Student: How does a small protein grip a site made largely of loops, where nonpolar rings sit among charged side chains and exposed backbone groups? The target is a bacterial NADPH-dependent FMN reductase-like domain-containing protein, and the design is a 75-residue minibinder.

Target sequence: MKIIGIVGSLRKDSLHRKVFNQYKELAKEHFELIDGEIAEFPMYDGEHDDHPAVVTLAEQIRSADGVIFFSPEYNYSIPGSLKNALDALSRQNPQPFAGKPAAIVGASPGNAGTARMQYHLRQVGVFLDLHIMNKPEVMISGAFSKLQDDVIVDEQTVEFLGLHAKSFAEFVRRF

Starting binder: HSKAFRIAVKGLLELVKRIYEEGQFSYDDSDLASIFGDFAAAFQKKYGADSLTEGDKAELHALFVDMYRNPDKYL

In silico complex, binder last:
Amino acid sequence: MKIIGIVGSLRKDSLHRKVFNQYKELAKEHFELIDGEIAEFPMYDGEHDDHPAVVTLAEQIRSADGVIFFSPEYNYSIPGSLKNALDALSRQNPQPFAGKPAAIVGASPGNAGTARMQYHLRQVGVFLDLHIMNKPEVMISGAFSKLQDDVIVDEQTVEFLGLHAKSFAEFVRRF
Amino acid sequence: HSKAFRIAVKGLLELVKRIYEEGQFSYDDSDLASIFGDFAAAFQKKYGADSLTEGDKAELHALFVDMYRNPDKYL
Repeated sequence: MKIIGIVGSLRKDSLHRKVFNQYKELAKEHFELIDGEIAEFPMYDGEHDDHPAVVTLAEQIRSADGVIFFSPEYNYSIPGSLKNALDALSRQNPQPFAGKPAAIVGASPGNAGTARMQYHLRQVGVFLDLHIMNKPEVMISGAFSKLQDDVIVDEQTVEFLGLHAKSFAEFVRRF
Repeated sequence: HSKAFRIAVKGLLELVKRIYEEGQFSYDDSDLASIFGDFAAAFQKKYGADSLTEGDKAELHALFVDMYRNPDKYL
């Protein structure tokens, strides 16, 4: 089972890159998590459908069994970089997201744990024809109190991410 | 101020830097209170329940809010 993980933040040392790296290890007995890179995507303008970064990720998604978004919440919503990638990928033919099972993983310093971003992304997922897993939801609140040396050390959070990976693998098998 | 208090001040500066690095410029006072509460709880778990008084926490909370609102003053 191969899953594309898309990190919605562009910084290489971002919180969601760290969460991605740890989730990849926690999930390895269930699936291979492959980095779906978006940093080289041009701003979507309808003129760059043949850009190598866009074409490459579209093909990775088409060949994968599912997708997981690892995204921060910027201004109560989806990061501009992630939304830009979704806009570009939606124009690829055949549409790479169509019929794919997906999940959303978010972490934030605040209480909401990216909750507002996640519901915006679920709305975009309707148009993309994604099957986003409803439960469990991964909304890591107070993220910096749970992190040490680039790794989540909070036992309950680590256990929950492992259980989420298992649940997602089971969800993917329905499709 | 205690040694623990001075360590906590340094920790709050680092916390503000990390929050800004994650692009989180728009936290309100309710958000900041929650983030401070998580910081203080983690601090007292590490350095002892009595490492910060209630007065220390009130002062550190106000300082954290000022650091977040006025980073040029501290960073």

Tutor: It has to cover nonpolar surface while finding partners for the polar groups it buries. Every structure and binding effect here is computed, not measured.

Student: The first variant pairs Arg18Lys in helix 1 with Ala49Ser in a loop. Binder Arg18 rests against target Phe144, while Ala49 has no lasting contact. Do these swaps leave affinity intact?

Tutor: Yes, predicted affinity is about the same. Lys18 still meets target Phe144, probably because it offers a similar hydrocarbon stem, and Ser49 stays out of the interface. Neither swap is kept.

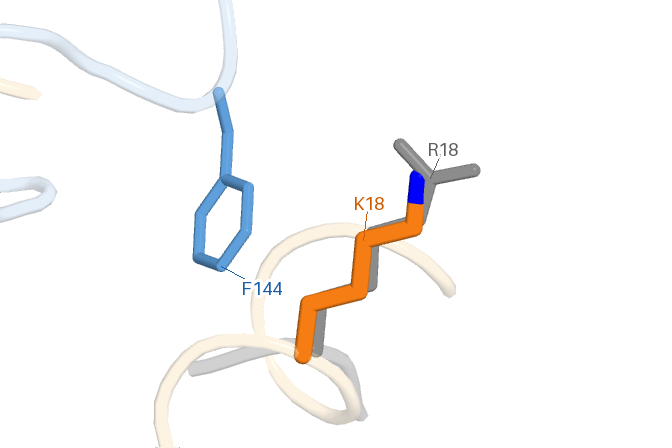
Arg18Lys beside target Phe144, with the old side chain gray, the new one orange and the target blue. Throughout, dashed lines are the polar contacts of just the one model drawn; a bond that most other predictions lack is treated as absent in the text.

Student: Binder Glu22, in helix 1, forms a salt bridge with target Arg11, touches target Ser14, Leu15 and Phe144, and hydrogen-bonds to that leucine's backbone. Does Glu22Arg reduce affinity?

Tutor: Yes, predicted affinity decreases, and the variant cannot be placed reliably. Reversing the charge probably turns attraction to target Arg11 into repulsion. Glu22 stays.

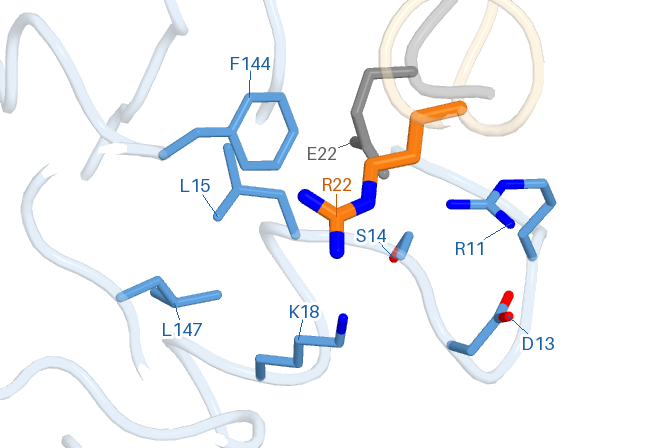
Glu22Arg laid onto the earlier pose, near target Arg11, Ser14, Leu15 and Phe144.

Student: Binder Ile19 in helix 1 touches target Pro109 and Phe144. In helix 2, Ile35 touches target Pro109 and Gly110, and Asp38 grazes target Gly142 and Ser145. Do Ile19Trp, Ile35Met and Asp38Phe together gain affinity?

Tutor: No, they reduce predicted affinity and leave the binding arrangement uncertain. The added bulk may crowd the target, but no single swap can be blamed. All are dropped.

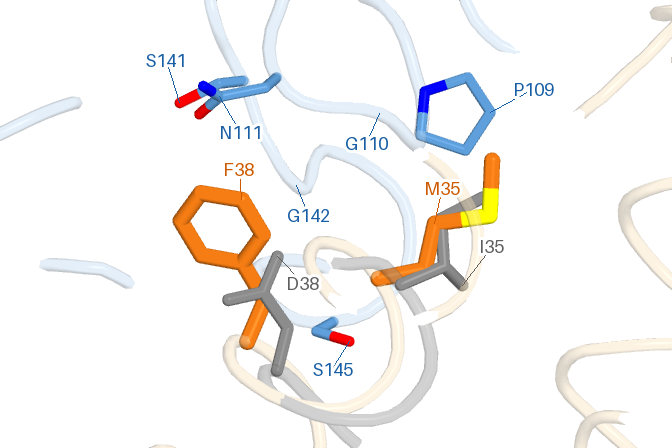
Asp38Phe and Ile35Met near target Pro109, Gly110, Gly142 and Ser145.

Student: In helix 1, binder Leu15 lies against target Phe144, and Glu21 hydrogen-bonds through its backbone to target Arg11. Say what Leu15Lys with Glu21Asp does to the interaction.

Tutor: The pair loosens the modelled interaction, with no dependable placement, and is set aside. Lysine may bring charge into a nonpolar contact, or aspartate may unsettle the helix.

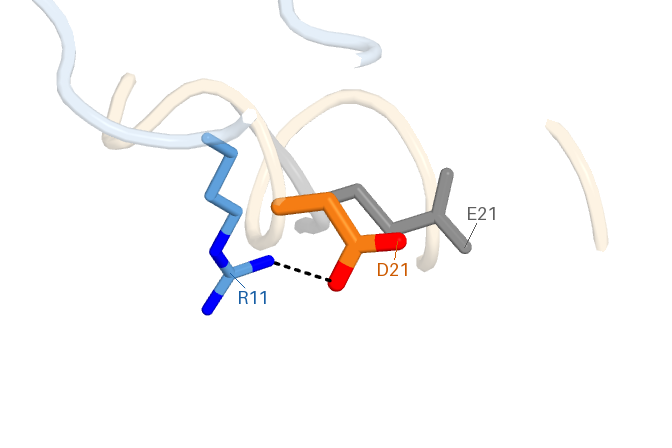
Glu21Asp beside target Arg11.

Student: Do Ile19Met and Asp38Gln weaken or strengthen binding? They replace the isoleucine on target Pro109 and Phe144 and the aspartate skimming target Gly142 and Ser145.

Tutor: They weaken predicted binding. The complex is too uncertain for contacts to explain why, and the starting binder remains the best design so far.

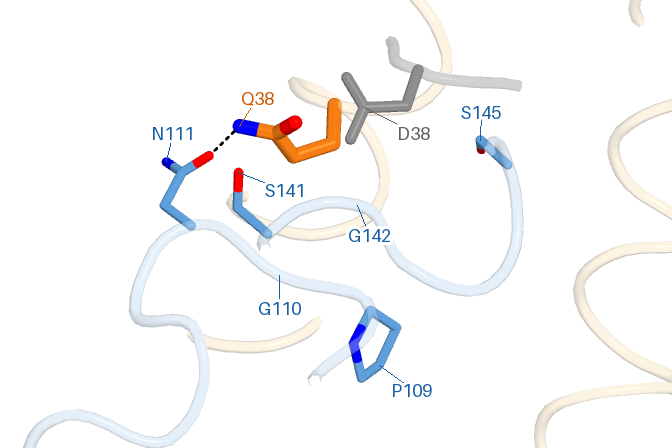
Asp38Gln near target Pro109, Asn111, Gly142 and Ser145.

Student: Glu21Arg and Glu22Arg replace both binder glutamates that engage target Arg11. Is affinity left intact?

Tutor: No, predicted affinity drops, and no clear binding position emerges. Extra positive charge near target Arg11 is a plausible cause, though Glu22Arg is unfavorable alone, so this says little about position 21. Neither is kept.

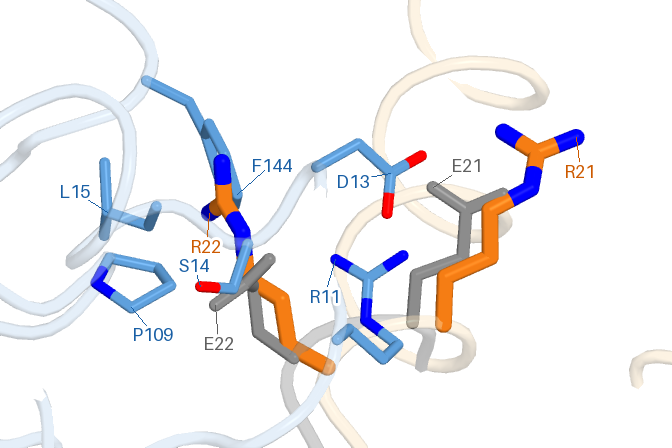
Glu21Arg and Glu22Arg laid onto the earlier pose, near target Arg11, Asp13, Ser14 and Leu15.

Student: Glu21Ala shortens the binder residue whose backbone bonds to target Arg11. Does it reduce affinity?

Tutor: No, predicted affinity increases, making this the best design so far. Ala21 keeps the backbone bond. Elsewhere, binder Asp31 gains hydrogen bonds to target Asn111's side chain and backbone, Asp38 settles against target Ser145, and Ile19 eases away from target Pro109 and Phe144. Alanine favors helices and may let the binder seat a little differently.

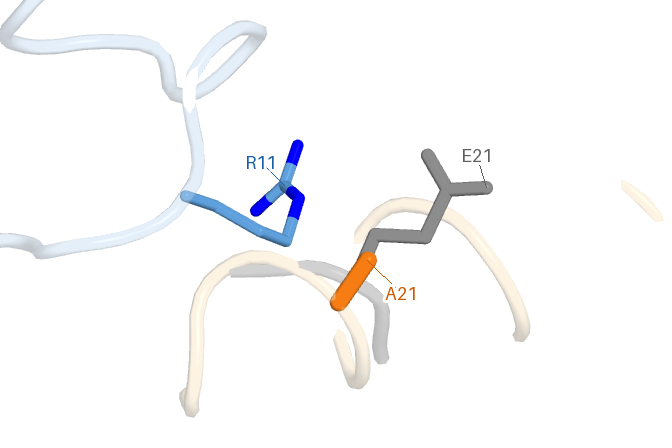
Glu21Ala beside target Arg11.

Student: With Ala21 carried forward, is Arg18Trp a gain-of-affinity swap at the binder's contact with target Phe144?

Tutor: No, it sharply reduces predicted affinity, and the binder's placement becomes unreliable. The rigid ring may be hard to accommodate among these particular neighbors. The swap is not adopted here.

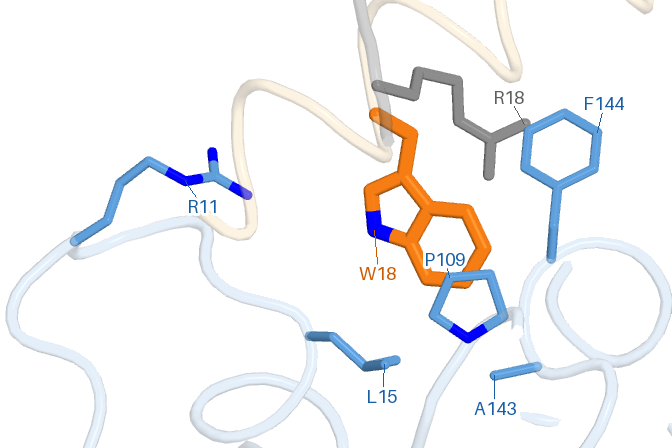
Arg18Trp near target Arg11, Pro109, Ala143 and Phe144.

Student: Binder Lys57, in helix 3, has no persistent target contact. Say what Lys57Ala does to the interaction.

Tutor: Nothing notable; the modelled interaction holds. Ala57 makes no lasting contact either, which probably explains the indifference. Lys57 is retained.

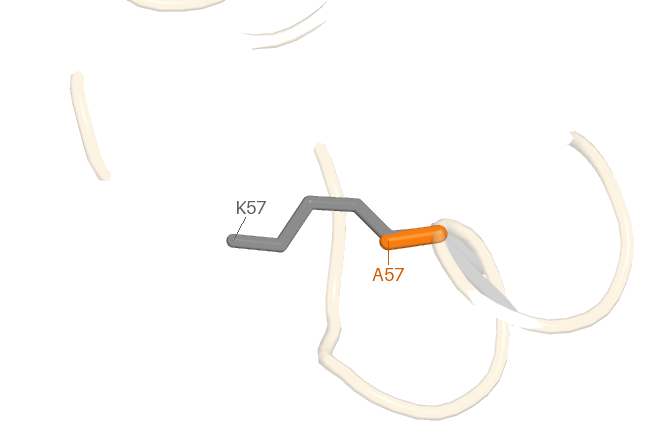
Lys57Ala, with no target residue close enough to draw.

Student: Binder Asp38 now rests against target Ser145. Does Asp38Gln alone weaken or strengthen binding?

Tutor: It greatly weakens predicted binding, leaving no trustworthy arrangement to inspect. The longer side chain may fit poorly in this setting, or the lost charge may matter. The best design so far is unchanged.

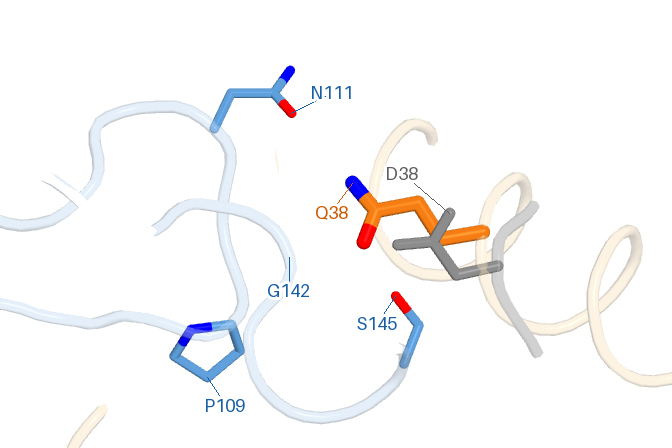
Asp38Gln among target Pro109, Asn111, Gly142 and Ser145.

Student: Binder Gln24, in the loop after helix 1, bonds to target Glu73's backbone and touches target Pro109. Does Gln24Leu, together with Asp38Gln at the contact with target Ser145, leave affinity intact?

Tutor: No, predicted affinity drops, and the binder shifts. Leu24 touches target Tyr74 and Pro109, while Gln38 meets target Gly110 and Gly142 and bonds to target Asn111. Binder Tyr27 and Asp31 lose their bonds to target backbone, although new bonds form elsewhere. Leucine's side chain cannot hydrogen-bond, which may contribute to the drop. The pair is discarded.

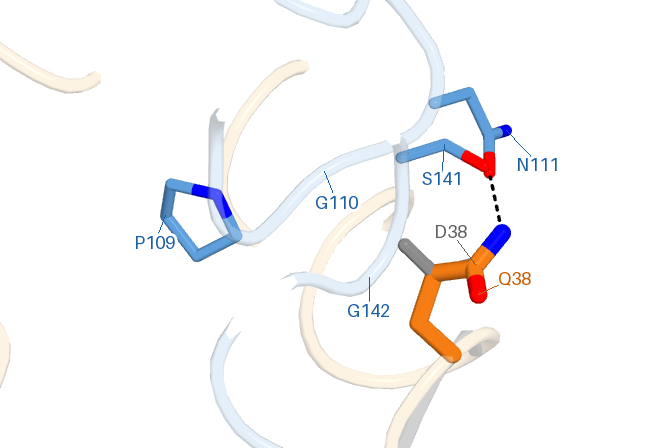
Asp38Gln with the old binder laid onto the new pose, near target Gly110, Asn111 and Gly142.

Student: Binder Leu15 touches target Phe144, Ile19 now only brushes it, and Asp31 in helix 2 bonds to target Asn111. Do Leu15Phe, Ile19Gly and Asp31Asn reduce affinity?

Tutor: Yes, predicted affinity falls steeply, with no convincing placement. Phenylalanine could crowd the interface, glycine could destabilize helix 1, and asparagine changes the hydrogen-bonding pattern. Their effects cannot be separated, and none is kept.

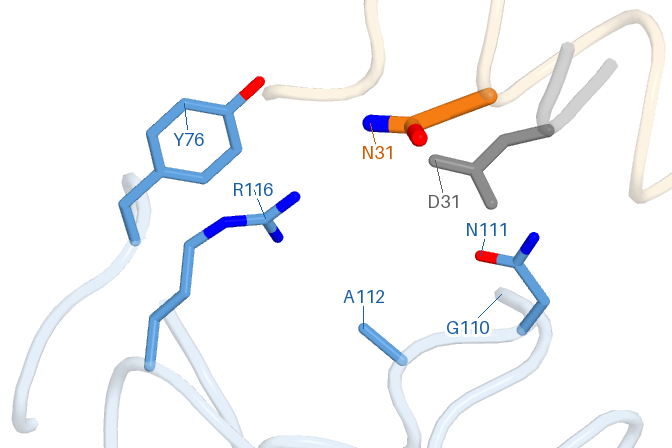
Asp31Asn near target Tyr76, Gly110, Asn111 and Arg116.

Student: Binder Arg18 touches target Phe144, while Leu13 in helix 1 and Ala42 in helix 2 have no regular contacts. Do Leu13Ile, Arg18Trp and Ala42Lys together gain affinity?

Tutor: Yes, predicted affinity improves, and all three enter the best design so far. Trp18 lies against target Pro109 and Phe144. Lys42 touches target Phe144 and bonds to its backbone and that of target Leu147, while Ile13 stays off the interface. Binder Phe39 also reaches target Phe144 as Glu22 leaves it. Since tryptophan alone fares badly, its value seems to depend on one or both companion swaps.

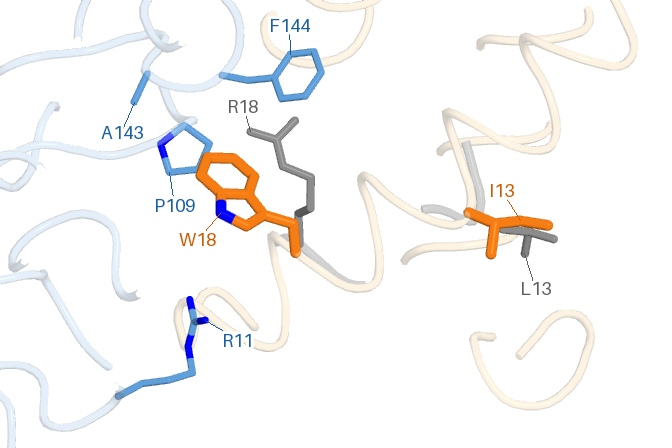
Arg18Trp and Leu13Ile, with target Arg11, Pro109, Ala143 and Phe144.

Student: In this design, binder Asp38 still meets target Ser145. Say what Asp38Ser does to the interaction.

Tutor: It loosens the modelled interaction considerably and is dropped. Ser38 scarcely reaches target Ser145, binder Asp31 loses its bond to target Asn111's side chain, and Lys42 no longer rests against target Phe144. Serine may be too short to support helix 2 here.

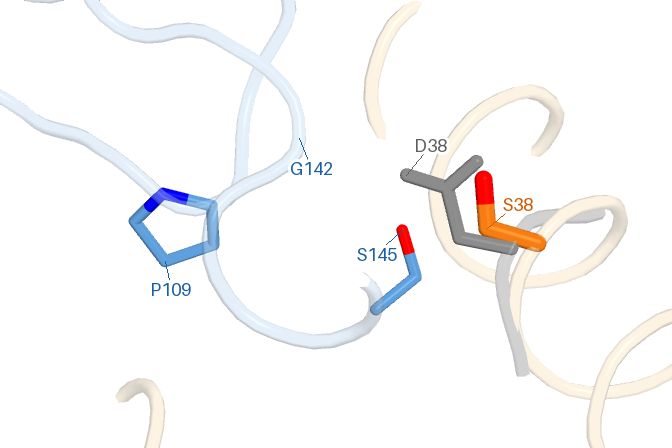
Asp38Ser near target Pro109, Gly142 and Ser145.

Student: Binder Tyr27, in the loop, touches target Pro109 and Gly110 and bonds to the glycine's backbone. Does Tyr27Phe, with Asp38Gln beside target Ser145, weaken or strengthen binding?

Tutor: The pair strengthens predicted binding and joins the best design so far. Phe27 keeps the ring contacts without the hydrogen bond. Gln38 bonds to the backbones of target Pro109, Phe144 and Ser145 and also touches target Gly142, while binder Ser30 gains a bond to target Asn111. Glutamine's amide can both donate and accept, which may let it bridge these target segments. Given its earlier results, it probably needs Phe27 or the previously adopted swaps to do so.

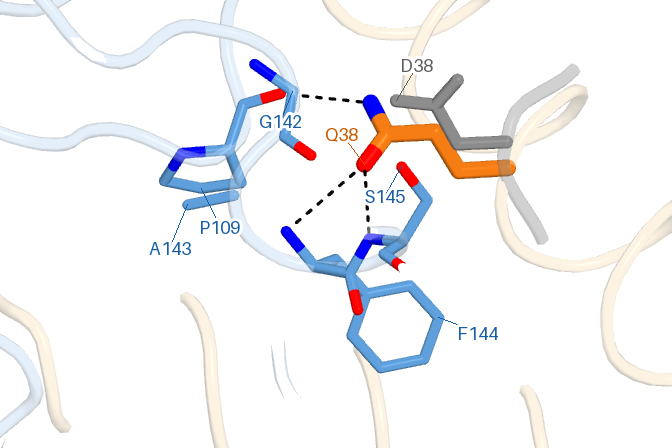
Asp38Gln among target Pro109, Gly142, Phe144 and Ser145.

Student: Binder Asp31 bonds to both the backbone and side chain of target Asn111. Does Asp31Gln leave affinity intact?

Tutor: No, predicted affinity drops sharply. Gln31 only skims target Gly110 and Asn111, and binder Ser30 loses its bond to that asparagine too. The short, charged aspartate seems to have the right geometry, so it stays.

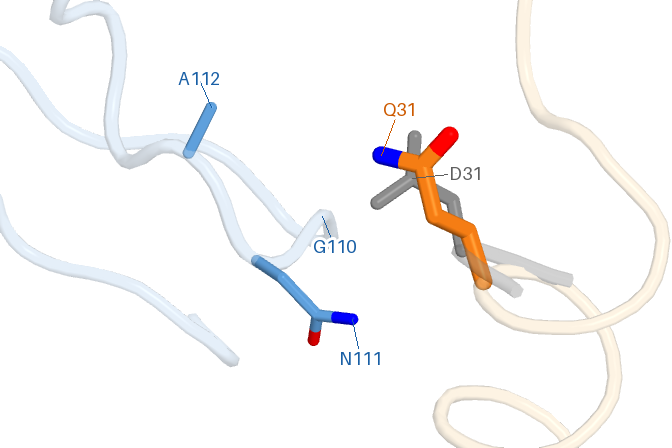
Asp31Gln beside target Gly110, Asn111 and Ala112.

Student: In helix 2, binder Ser34 bonds to target Asn111, and Lys42 to the backbones of target Phe144 and Leu147. Do Ser34Thr and Lys42Met reduce affinity?

Tutor: Yes, predicted affinity decreases. Thr34 keeps its bond, but Met42 merely leans on target Phe144 and Ser145, and binder Gln38 loses its bonds to target Pro109 and Phe144. Losing lysine's hydrogen-bond donor is the likelier cause, though threonine may contribute. Neither is kept.

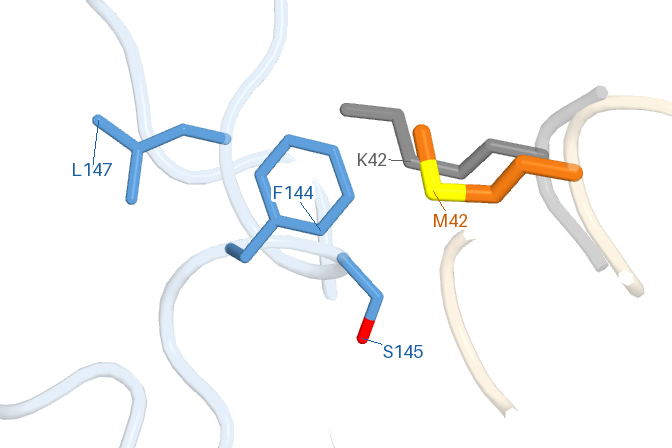
Lys42Met near target Phe144, Ser145 and Leu147.

Student: Which design comes out best overall?

Tutor: The one carrying Leu13Ile, Arg18Trp, Glu21Ala, Tyr27Phe, Asp38Gln and Ala42Lys. It is predicted to bind far better than the starting binder, with a confidently modelled interface.

Final binder: HSKAFRIAVKGLIELVKWIYAEGQFSFDDSDLASIFGQFAAKFQKKYGADSLTEGDKAELHALFVDMYRNPDKYL

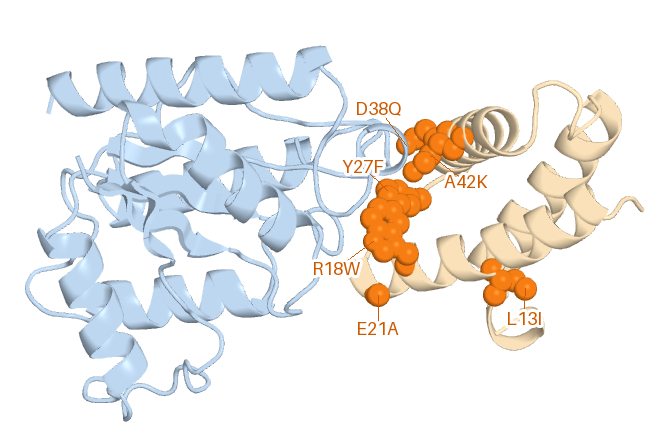
The final complex, with the target pale blue, the binder pale orange and the side chains that differ from the start as orange spheres.

Student: What does this target want from a binder?

Tutor: The predictions favor nonpolar cover for target Pro109 and Phe144, supplied by binder Leu15, Trp18, Phe27, Ile35 and Phe39. They also favor an acidic binder Glu22 facing target Arg11, with a small Ala21 beside it. Target Asn111 is best served by binder Asp31, flanked by the hydroxyls of Ser30 and Ser34. Exposed target backbone suits long hydrogen-bonding side chains, namely binder Gln24, Gln38 and Lys42.

They disfavor arginine at binder position 22, glutamine at 31 and serine at 38 and, less certainly, nonpolar replacements at 24 and 42. Trp18 and Gln38 are each unfavorable when introduced alone, so the predictions favor keeping them together with their companion swaps.